The target is a Bacteroidota undecaprenyl-phosphate Ara4FN transferase, possibly just one domain of the enzyme. The site examined here spans several strands, a neighbouring helix and nearby loops. The binder is a nanobody, and both chains are numbered sequentially rather than by an antibody scheme.

Target sequence: MMQISVIIPLLNERESLNELHRWIAEVMRKNAFSYEIIFIDDGSTDGSWNEIKRIAAEDNQVKGIRFLKNYGKSQALNIGFKKSKR

Starting nanobody: QVQLVESGGGLVQAGGSLRLSCAVSGRTDGIQLMGWFRQAPGKEREFVAGILWSTGYTYVADSAKGRFTISRDNAKNSVYLQMDSLKPEDTALYYCAARVGQDTVVTLEQDDMNYWGQGTQVTVSS

Predicted starting complex, target first:
């Protein structure tokens, strides 16, 4: 059984995180994939990290990684290409 | 329990390159993250680069962006830091570190790392 890792780099996306999580989980469940969702907080200041922690506490397929500093957007975009398994 | 052994440090001229290696041994099945940190004389230890163990996703600190690359060799159970275009301010003791655990949320910072190597010295002459 192949596990799919959905890697989502983000910066200041607090208000959209809950809907995004639900949408990804529904797509993965609909296709019967074994999956994980990894949210990568690129130094948010708007409470995104708190939302990531809340989602991970409610869904054991969700993981969160935080940088304490804001890292550049180009690095986040490169990672998206690296792990596209859809 | 995980053991980390760094190698590859040394003296190099500004503009030169070094490749640091971190050999990982022991019980590696719980590794979540690995990273490189450095501490210059009189400064706090700071993050340099990190890699997610399961996915290969990498982060590099702004001070090293475009110059340093972290990578992993699954076959050798090793993590590398390729350092190019070295500057005198890169002079520091470089540490390999690992986060081992089952936590679903982690931060890329030294307090979240629970295994450390002994360090390898990098000295960049001007």
């Amino acid at each position: 059984m192949m596990q799919i890792s959905v890697i989502i780099p983000l910066l200041n996306e607090r208000e959209s995180l809950n809907e995004l999580h639900r949408w990804i989980a529904e797509v993965m469940r609909k296709n019967a994939f074994s999956y994980e969702i990894i949210f990568i907080d690129d130094g948010s200041t708007d409470g995104s990290w708190n939302e990531i922690k809340r989602i991970a506490a409610e869904d054991n397929q969700v993981k969160g990684i935080r940088f304490l500093k804001n890292y550049g957007k180009s690095q986040a975009l490169n990672i998206g290409f690296k792990k596209s398994k859809r | 329990q995980v053991q980390l052994v760094e190698s590859g440090g040394g003296l190099v001229q500004a503009g030169g390159s070094l490749r640091l290696s971190c050999a990982v041994s022991g019980r590696t099945d719980g590794i979540q993250l690995m990273g490189w940190f450095r501490q210059a004389p009189g400064k706090e230890r700071e993050f340099v680069a990190g890699i997610l163990w399961s996915t290969g996703y990498t982060y590099v600190a702004d001070s090293a962006k475009g110059r340093f690359t972290i990578s992993r060799d699954n076959a050798k159970n090793s993590v590398y830091l390729q350092m190019d275009s070295l500057k005198p301010e890169d002079t520091a003791l470089y540490y390999c570190a690992a986060r081992v655990g089952q936590d679903t949320v982690v931060t890329l910072e030294q307090d979240d790392m629970n295994y450390w190597g002994q360090g390898t010295q990098v000295t960049v002459s001007s």

All structures and binding effects were predicted in silico, not measured. In the starting model, the binder's CDR2 lay over target I7, I40, I65 and F67, while its CDR3 ran alongside target G64 to L68. Each variant was made from the best design so far, called the working design, and compared with it. Substitutions always refer to the binder.

## Variant 1

Y57->I, Y59->W and E109->W came first. Y57 had rested against target I7 and I40, Y59 against I40 and F67, and E109 against L68. Predicted binding was worse than that of the working design, still the starting nanobody. No reliable pose emerged, but the result suggests that hydrophobicity alone was not enough here.

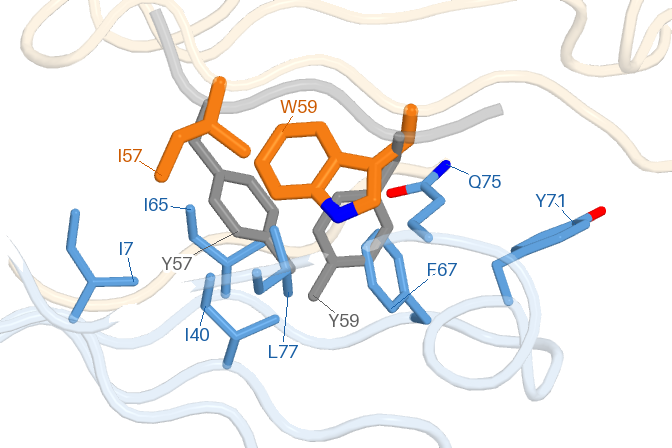
Y59->W and Y57->I near target I7, I40 and F67, with old side chains gray, new ones orange and target residues blue. Throughout, dashed lines are the polar contacts of just the one model drawn; the text follows the consensus of the predictions, so the two can differ.

## Variant 2

L52->M, Y57->N and L108->I altered residues touching target I65, I7/I40 and I65/F67, respectively. Binding was computed, and the result was a loss relative to the working design. The pose was uncertain, though a small polar asparagine would plausibly cover the target's isoleucines poorly.

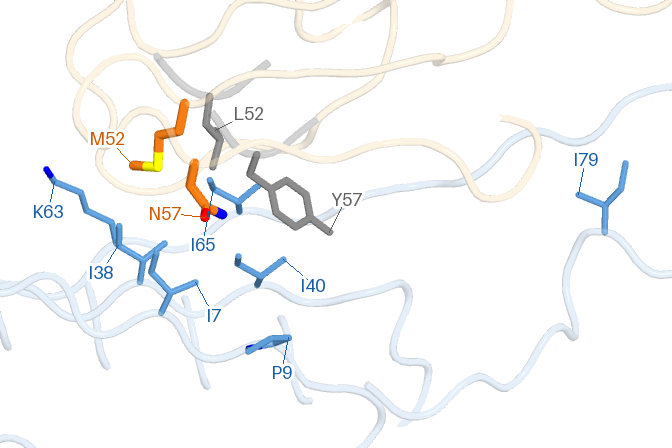
Y57->N and L52->M near target I7, I40 and I65.

## Variant 3

T58->S, T104->W and L108->D came next. T58 had grazed target Q75, while the backbones of T104 and L108 hydrogen-bonded to target G64 and R66. Together, the substitutions weakened the predicted association. No placement was dependable, but aspartate may have put a charge on the nonpolar patch that L108 covered.

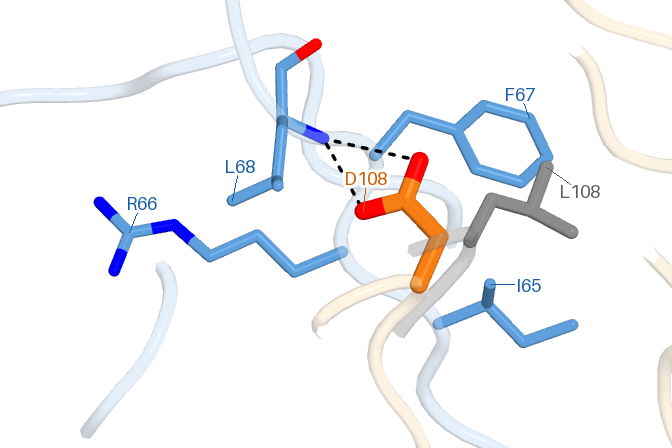
L108->D near target I65, R66 and F67.

## Variant 4

L33->K, Y57->D and T58->I replaced the tyrosine over target I7 and I40 and two residues that brushed target I65 and Q75. The complex was predicted to form far less readily. Its geometry was unresolved, although charges beside isoleucines would be costly, since they shed water without gaining a partner.

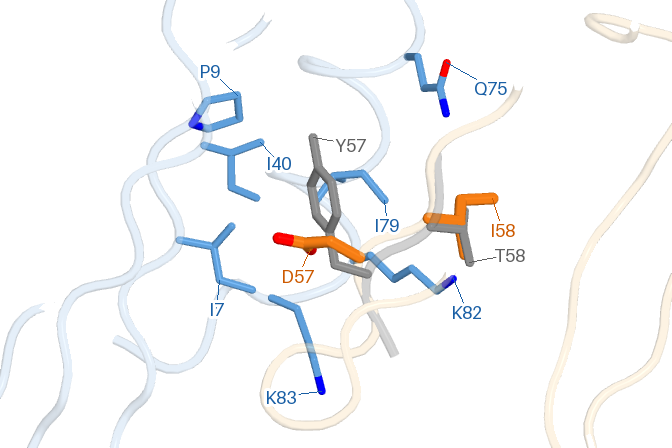
Y57->D and T58->I, overlaid on the earlier pose, near target I7, I40 and Q75.

## Variant 5

I31->V, V105->F and L108->F were combined. I31 had no stable contact, V105 lay against target W49 and K53, and L108 against I65 and F67. With these adopted, the target was expected to be held more weakly. Phenylalanine may have been too bulky at 105, but without a trustworthy pose the cause remained open.

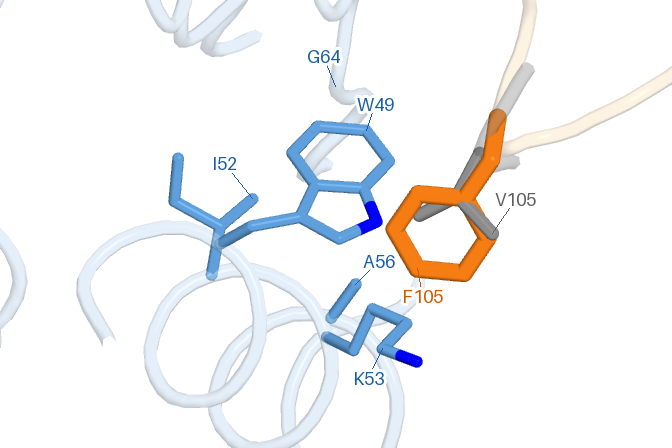
V105->F near target W49, K53 and A56.

## Variant 6

Y57->I, V105->Q and T107->D changed residues touching target I7/I40, W49/K53 and R66/L68, respectively. Their net effect was to reduce predicted binding, and the model settled on no clear pose. Aspartate might have paired with target R66, but any such benefit was apparently outweighed.

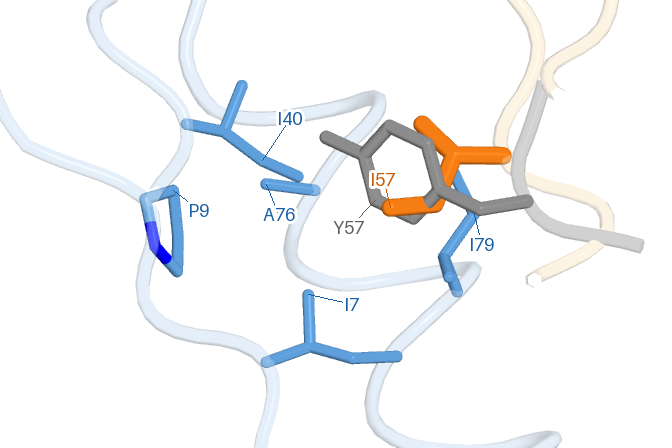
Y57->I near target I7, P9 and I40.

## Variant 7

S54->N and T58->P affected CDR2 residues that only skimmed target E36 and Q75. Predicted binding was on par with that of the working design, which was retained. Neither new residue kept a stable contact, although binder Y59 gained packing and a hydrogen bond with target D42. Both positions appeared peripheral.

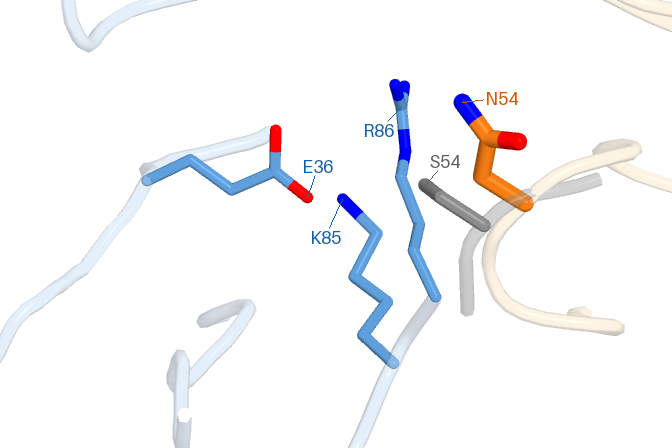
S54->N near target E36, K85 and R86.

## Variant 8

L33->Q, L52->N and S54->Y were tried together. L52 had leaned on target I65, L33 had brushed it, and S54 had grazed target E36. The computed result was a large loss relative to the working design. No convincing pose was found, but exchanging both leucines for amides probably removed nonpolar cover from target I65.

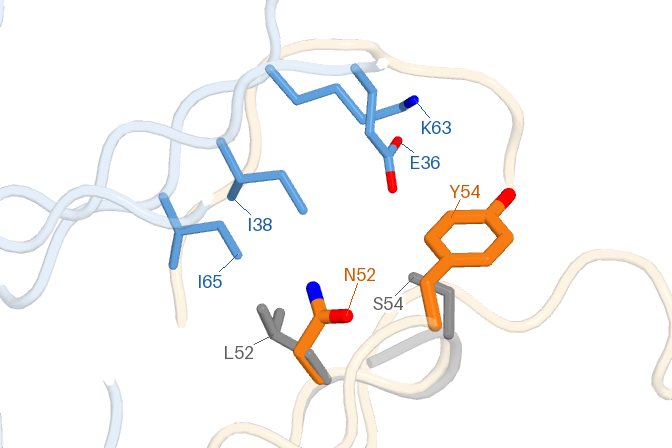
S54->Y and L52->N, overlaid on the earlier pose, near target E36, I38 and I65.

## Variant 9

S54->A, Y57->H and L108->R changed a marginal contact with target E36 and the residues covering target I7/I40 and I65/F67. They greatly weakened the predicted association and left the pose undetermined. Arginine seemed ill-suited to a hydrophobic patch flanked by the target's positively charged R66 and K69.

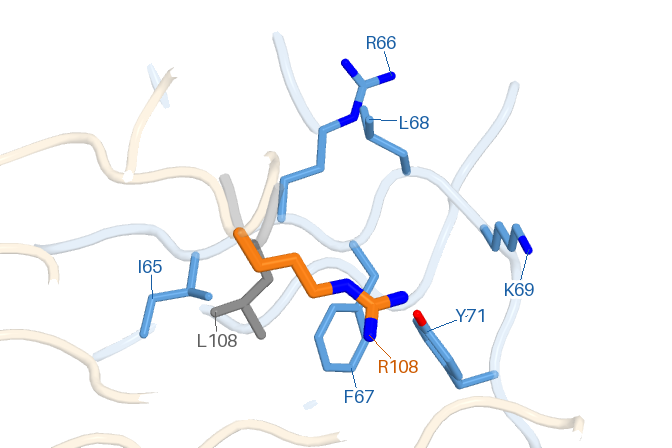
L108->R, overlaid on the earlier pose, near target I65, R66, F67 and K69.

## Variant 10

Y57->L, V105->Y and L108->Q replaced the side chains on target I7/I40, W49/K53 and I65/F67, respectively. The complex was modelled as forming much less readily, with no secure pose. Three packing sites had been disturbed at once, so none could be singled out.

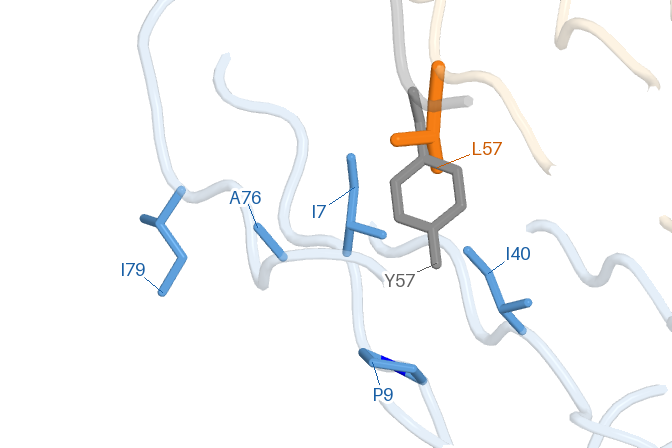
Y57->L near target I7, P9 and I40.

## Variant 11

L33->Q, Y59->V and T107->D followed. L33 had been at the edge of target I65, Y59 on I40 and F67, and T107 on R66 and L68. With these changes, the target was expected to be held more weakly. The pose was unreliable, but valine may have been too short to replace the tyrosine ring.

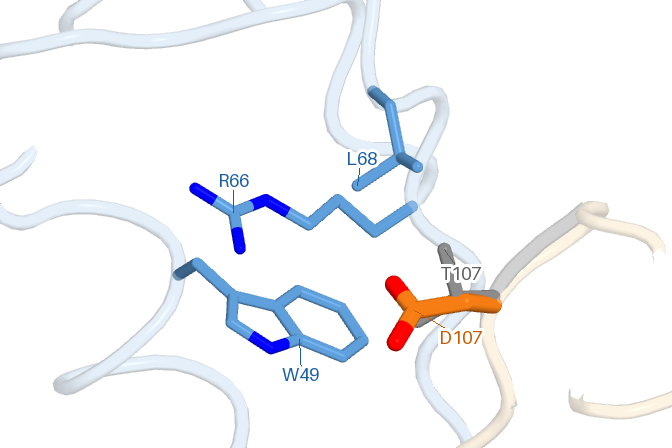
T107->D, overlaid on the earlier pose, near target W49, R66 and L68.

## Variant 12

T104->K and L108->F changed residues whose backbones bonded to target G64 and R66, with L108 also contacting target I65 and F67. The pair boosted predicted binding, and this became the working design.

Both backbone bonds survived. K104 also lay against target K63 and hydrogen-bonded to target N60 and the backbone of A56, suggesting that its length brought new polar partners within reach. F108 met target F67, a plausible aromatic pairing, but no longer I65. Binder Y59 lost contact with target I40, and T107 with L68. Neither substitution was tested alone, so the credit is shared.

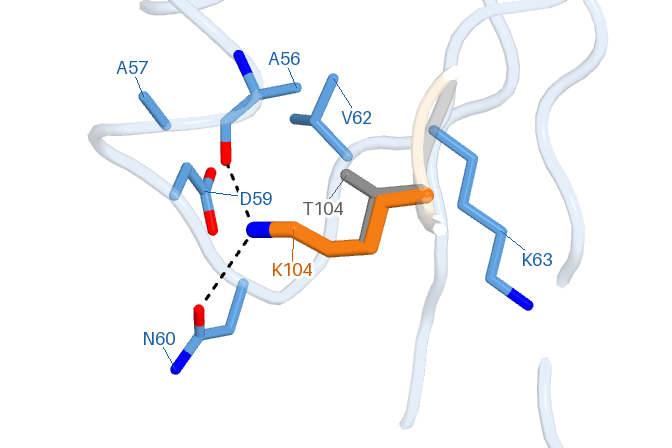
T104->K near target A56, N60 and K63.

## Variant 13

S54->N, V105->I and V106->W were added. S54 now grazed target I38, V105 touched W49 and K53, and V106 made backbone bonds with G64 and R66. Predicted binding was worse than that of the working design. N54 had no stable contact, I105 additionally reached target A56 and G64, and W106 kept its bonds and touched target I65. These contacts did not explain the loss.

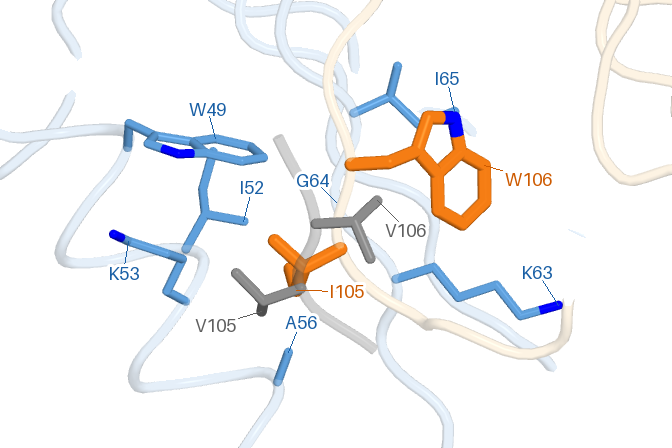
V105->I and V106->W near target W49, K53, G64 and I65.

## Variant 14

L33->A accompanied S54->N and V105->I. L33 now rested on target I65, with S54 still near target I38 and V105 on W49 and K53. The computed result was a gain, and all three were carried forward.

A33 and N54 made no lasting contacts, while I105 added target G64 to its partners, perhaps filling the space beside the helix better. Since N54 and I105 also appeared in variant 13, the different outcome lay in shrinking L33, keeping V106, or both.

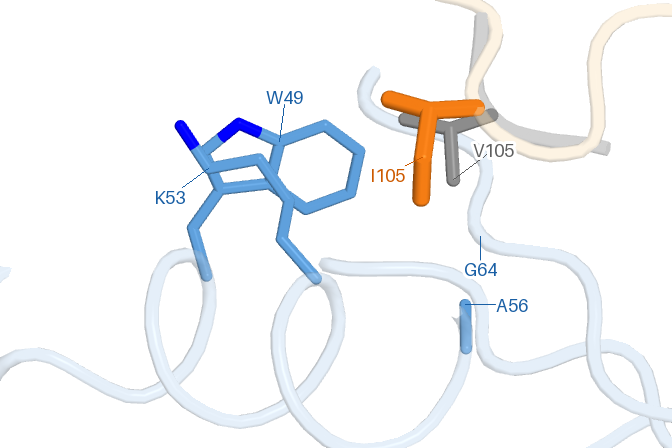
V105->I near target W49, K53 and G64.

## Variant 15

Y57->I, Y59->P and T107->S came next. Y57 now covered target I7, P9, I40 and F67, Y59 touched F67 and hydrogen-bonded to D42, and T107 touched W49. The substitutions sharply weakened the predicted association. No pose was credible, but removing both rings probably stripped away much of CDR2's packing, and proline cannot supply tyrosine's hydrogen bond.

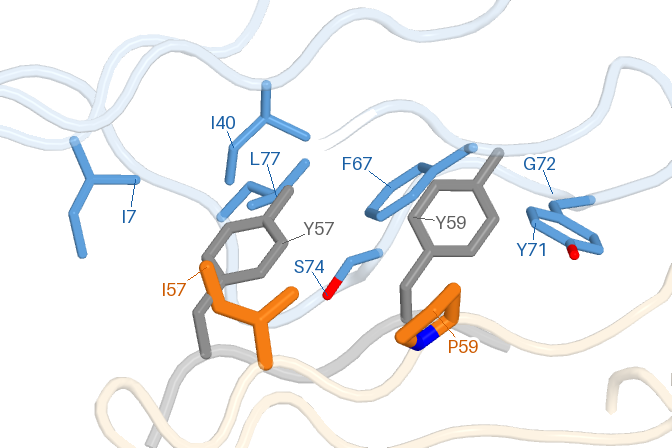
Y57->I and Y59->P near target I7, I40 and F67.

## Variant 16

W53->E and G56->D placed acids at CDR2 positions with no persistent target contact. The complex was predicted to form less readily. Neither acid found a partner, and binder T107 lost contact with target W49. The effect may have been indirect, as glycine permits loop conformations that other residues disfavor.

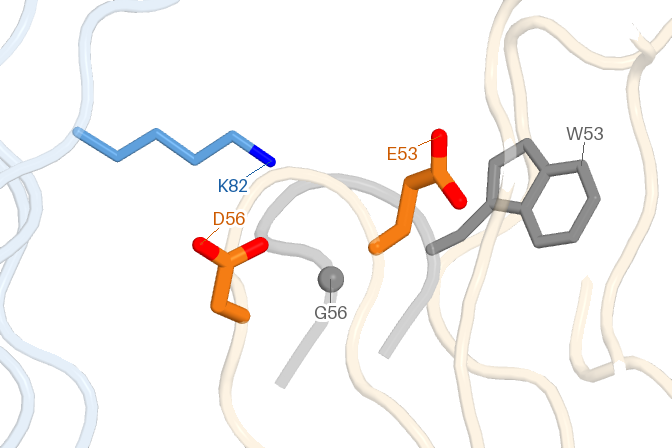
W53->E and G56->D, shown with target K82.

## Variant 17

R99->K was paired with V106->W. R99 had no stable contact, while V106 touched target I65 and made backbone bonds with G64 and R66. With both adopted, the target was expected to be held more tightly, making this the working design.

K99 stayed clear of the target and W106 kept the valine's partners, but the pose shifted. Binder T107 traded target W49 for L68 and a hydrogen bond to R66, while Y57 lost target F67 and K104 its bond to N60. Tryptophan had been part of a loss in variant 13, so its value may depend on the accompanying A33 or K99.

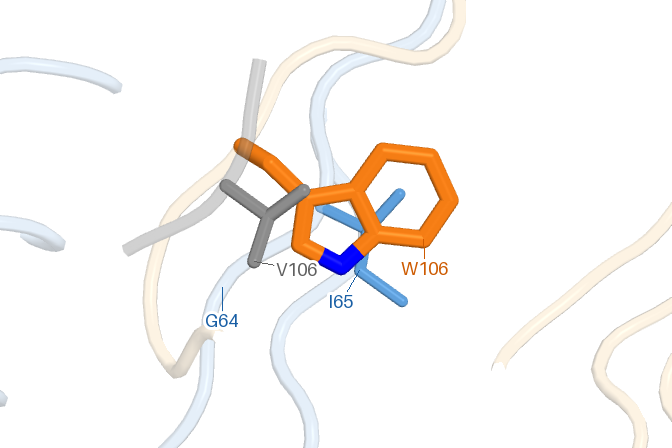
V106->W near target G64 and I65.

## Variant 18

Y59->D, K104->V and W106->D were combined. Y59 had engaged target D42 and F67, K104 had reached A56, N60 and K63, and W106 had lain on I65. The net effect was to reduce predicted binding steeply. The pose could not be established, but the aspartates would probably face a like charge at target D42 and a nonpolar surface at I65, and valine cannot make lysine's side-chain hydrogen bond.

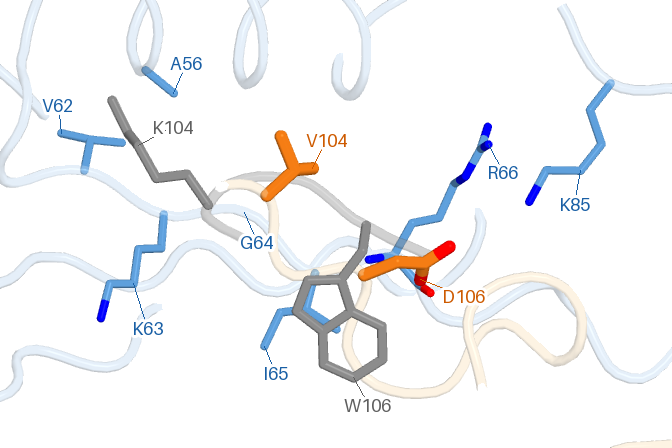
K104->V and W106->D, overlaid on the earlier pose, near target A56, K63 and I65.

## Variant 19

M34->V, Q102->N and D112->G changed residues that made no consistent contact with the target. Predicted binding was better than that of the working design, and all three were kept. Only N102 approached the target, just brushing K63, so the contacts did not account for the gain.

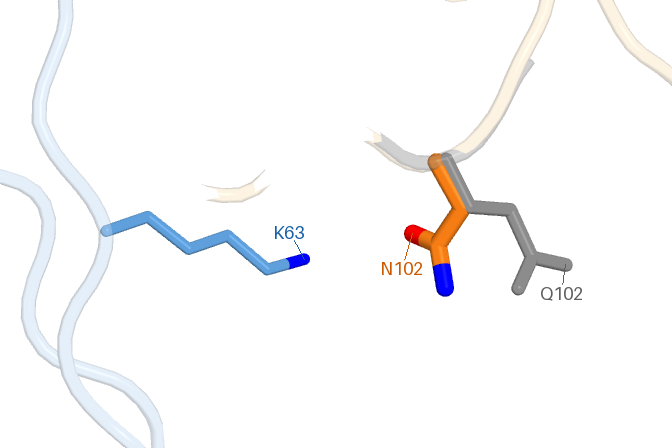
Q102->N near target K63, with the old binder overlaid on the new pose.

Variant 19 was the best design overall, with a confidently modelled interface and far better predicted binding than the start. It carried L33->A, M34->V, S54->N, R99->K, Q102->N, T104->K, V105->I, V106->W, L108->F and D112->G.

Final nanobody: QVQLVESGGGLVQAGGSLRLSCAVSGRTDGIQAVGWFRQAPGKEREFVAGILWNTGYTYVADSAKGRFTISRDNAKNSVYLQMDSLKPEDTALYYCAAKVGNDKIWTFEQDGMNYWGQGTQVTVSS

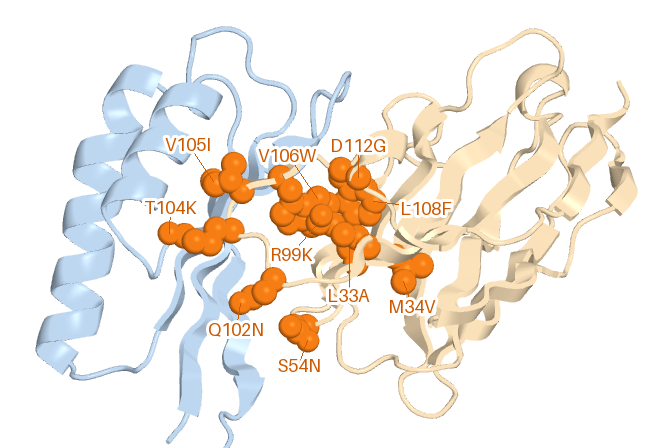
The final complex, with the target pale blue, the binder pale orange and the changed side chains as orange spheres.

The predictions favor a binder whose CDR3 backbone, at 104, 106 and 108, pairs with target G64 and R66. Along that stretch, they favor a long hydrogen-bond donor at 104 reaching target A56, a branched aliphatic residue at 105 against W49 and K53, a context-dependent hydrophobe at 106 on I65, threonine at 107 beside R66 and L68, and phenylalanine at 108 on F67.

They also favor keeping binder L52 on target I65, T55 on I7, Y57 over I7, P9 and I40, Y59 between D42 and F67, and framework F47 on F67. They disfavor replacing either tyrosine, putting aromatics at 105, placing charged or amide side chains at 52 or 108, and adding acids to CDR2 or to positions 106 and 107. Because substitutions always came in groups, these preferences are inferences from combinations.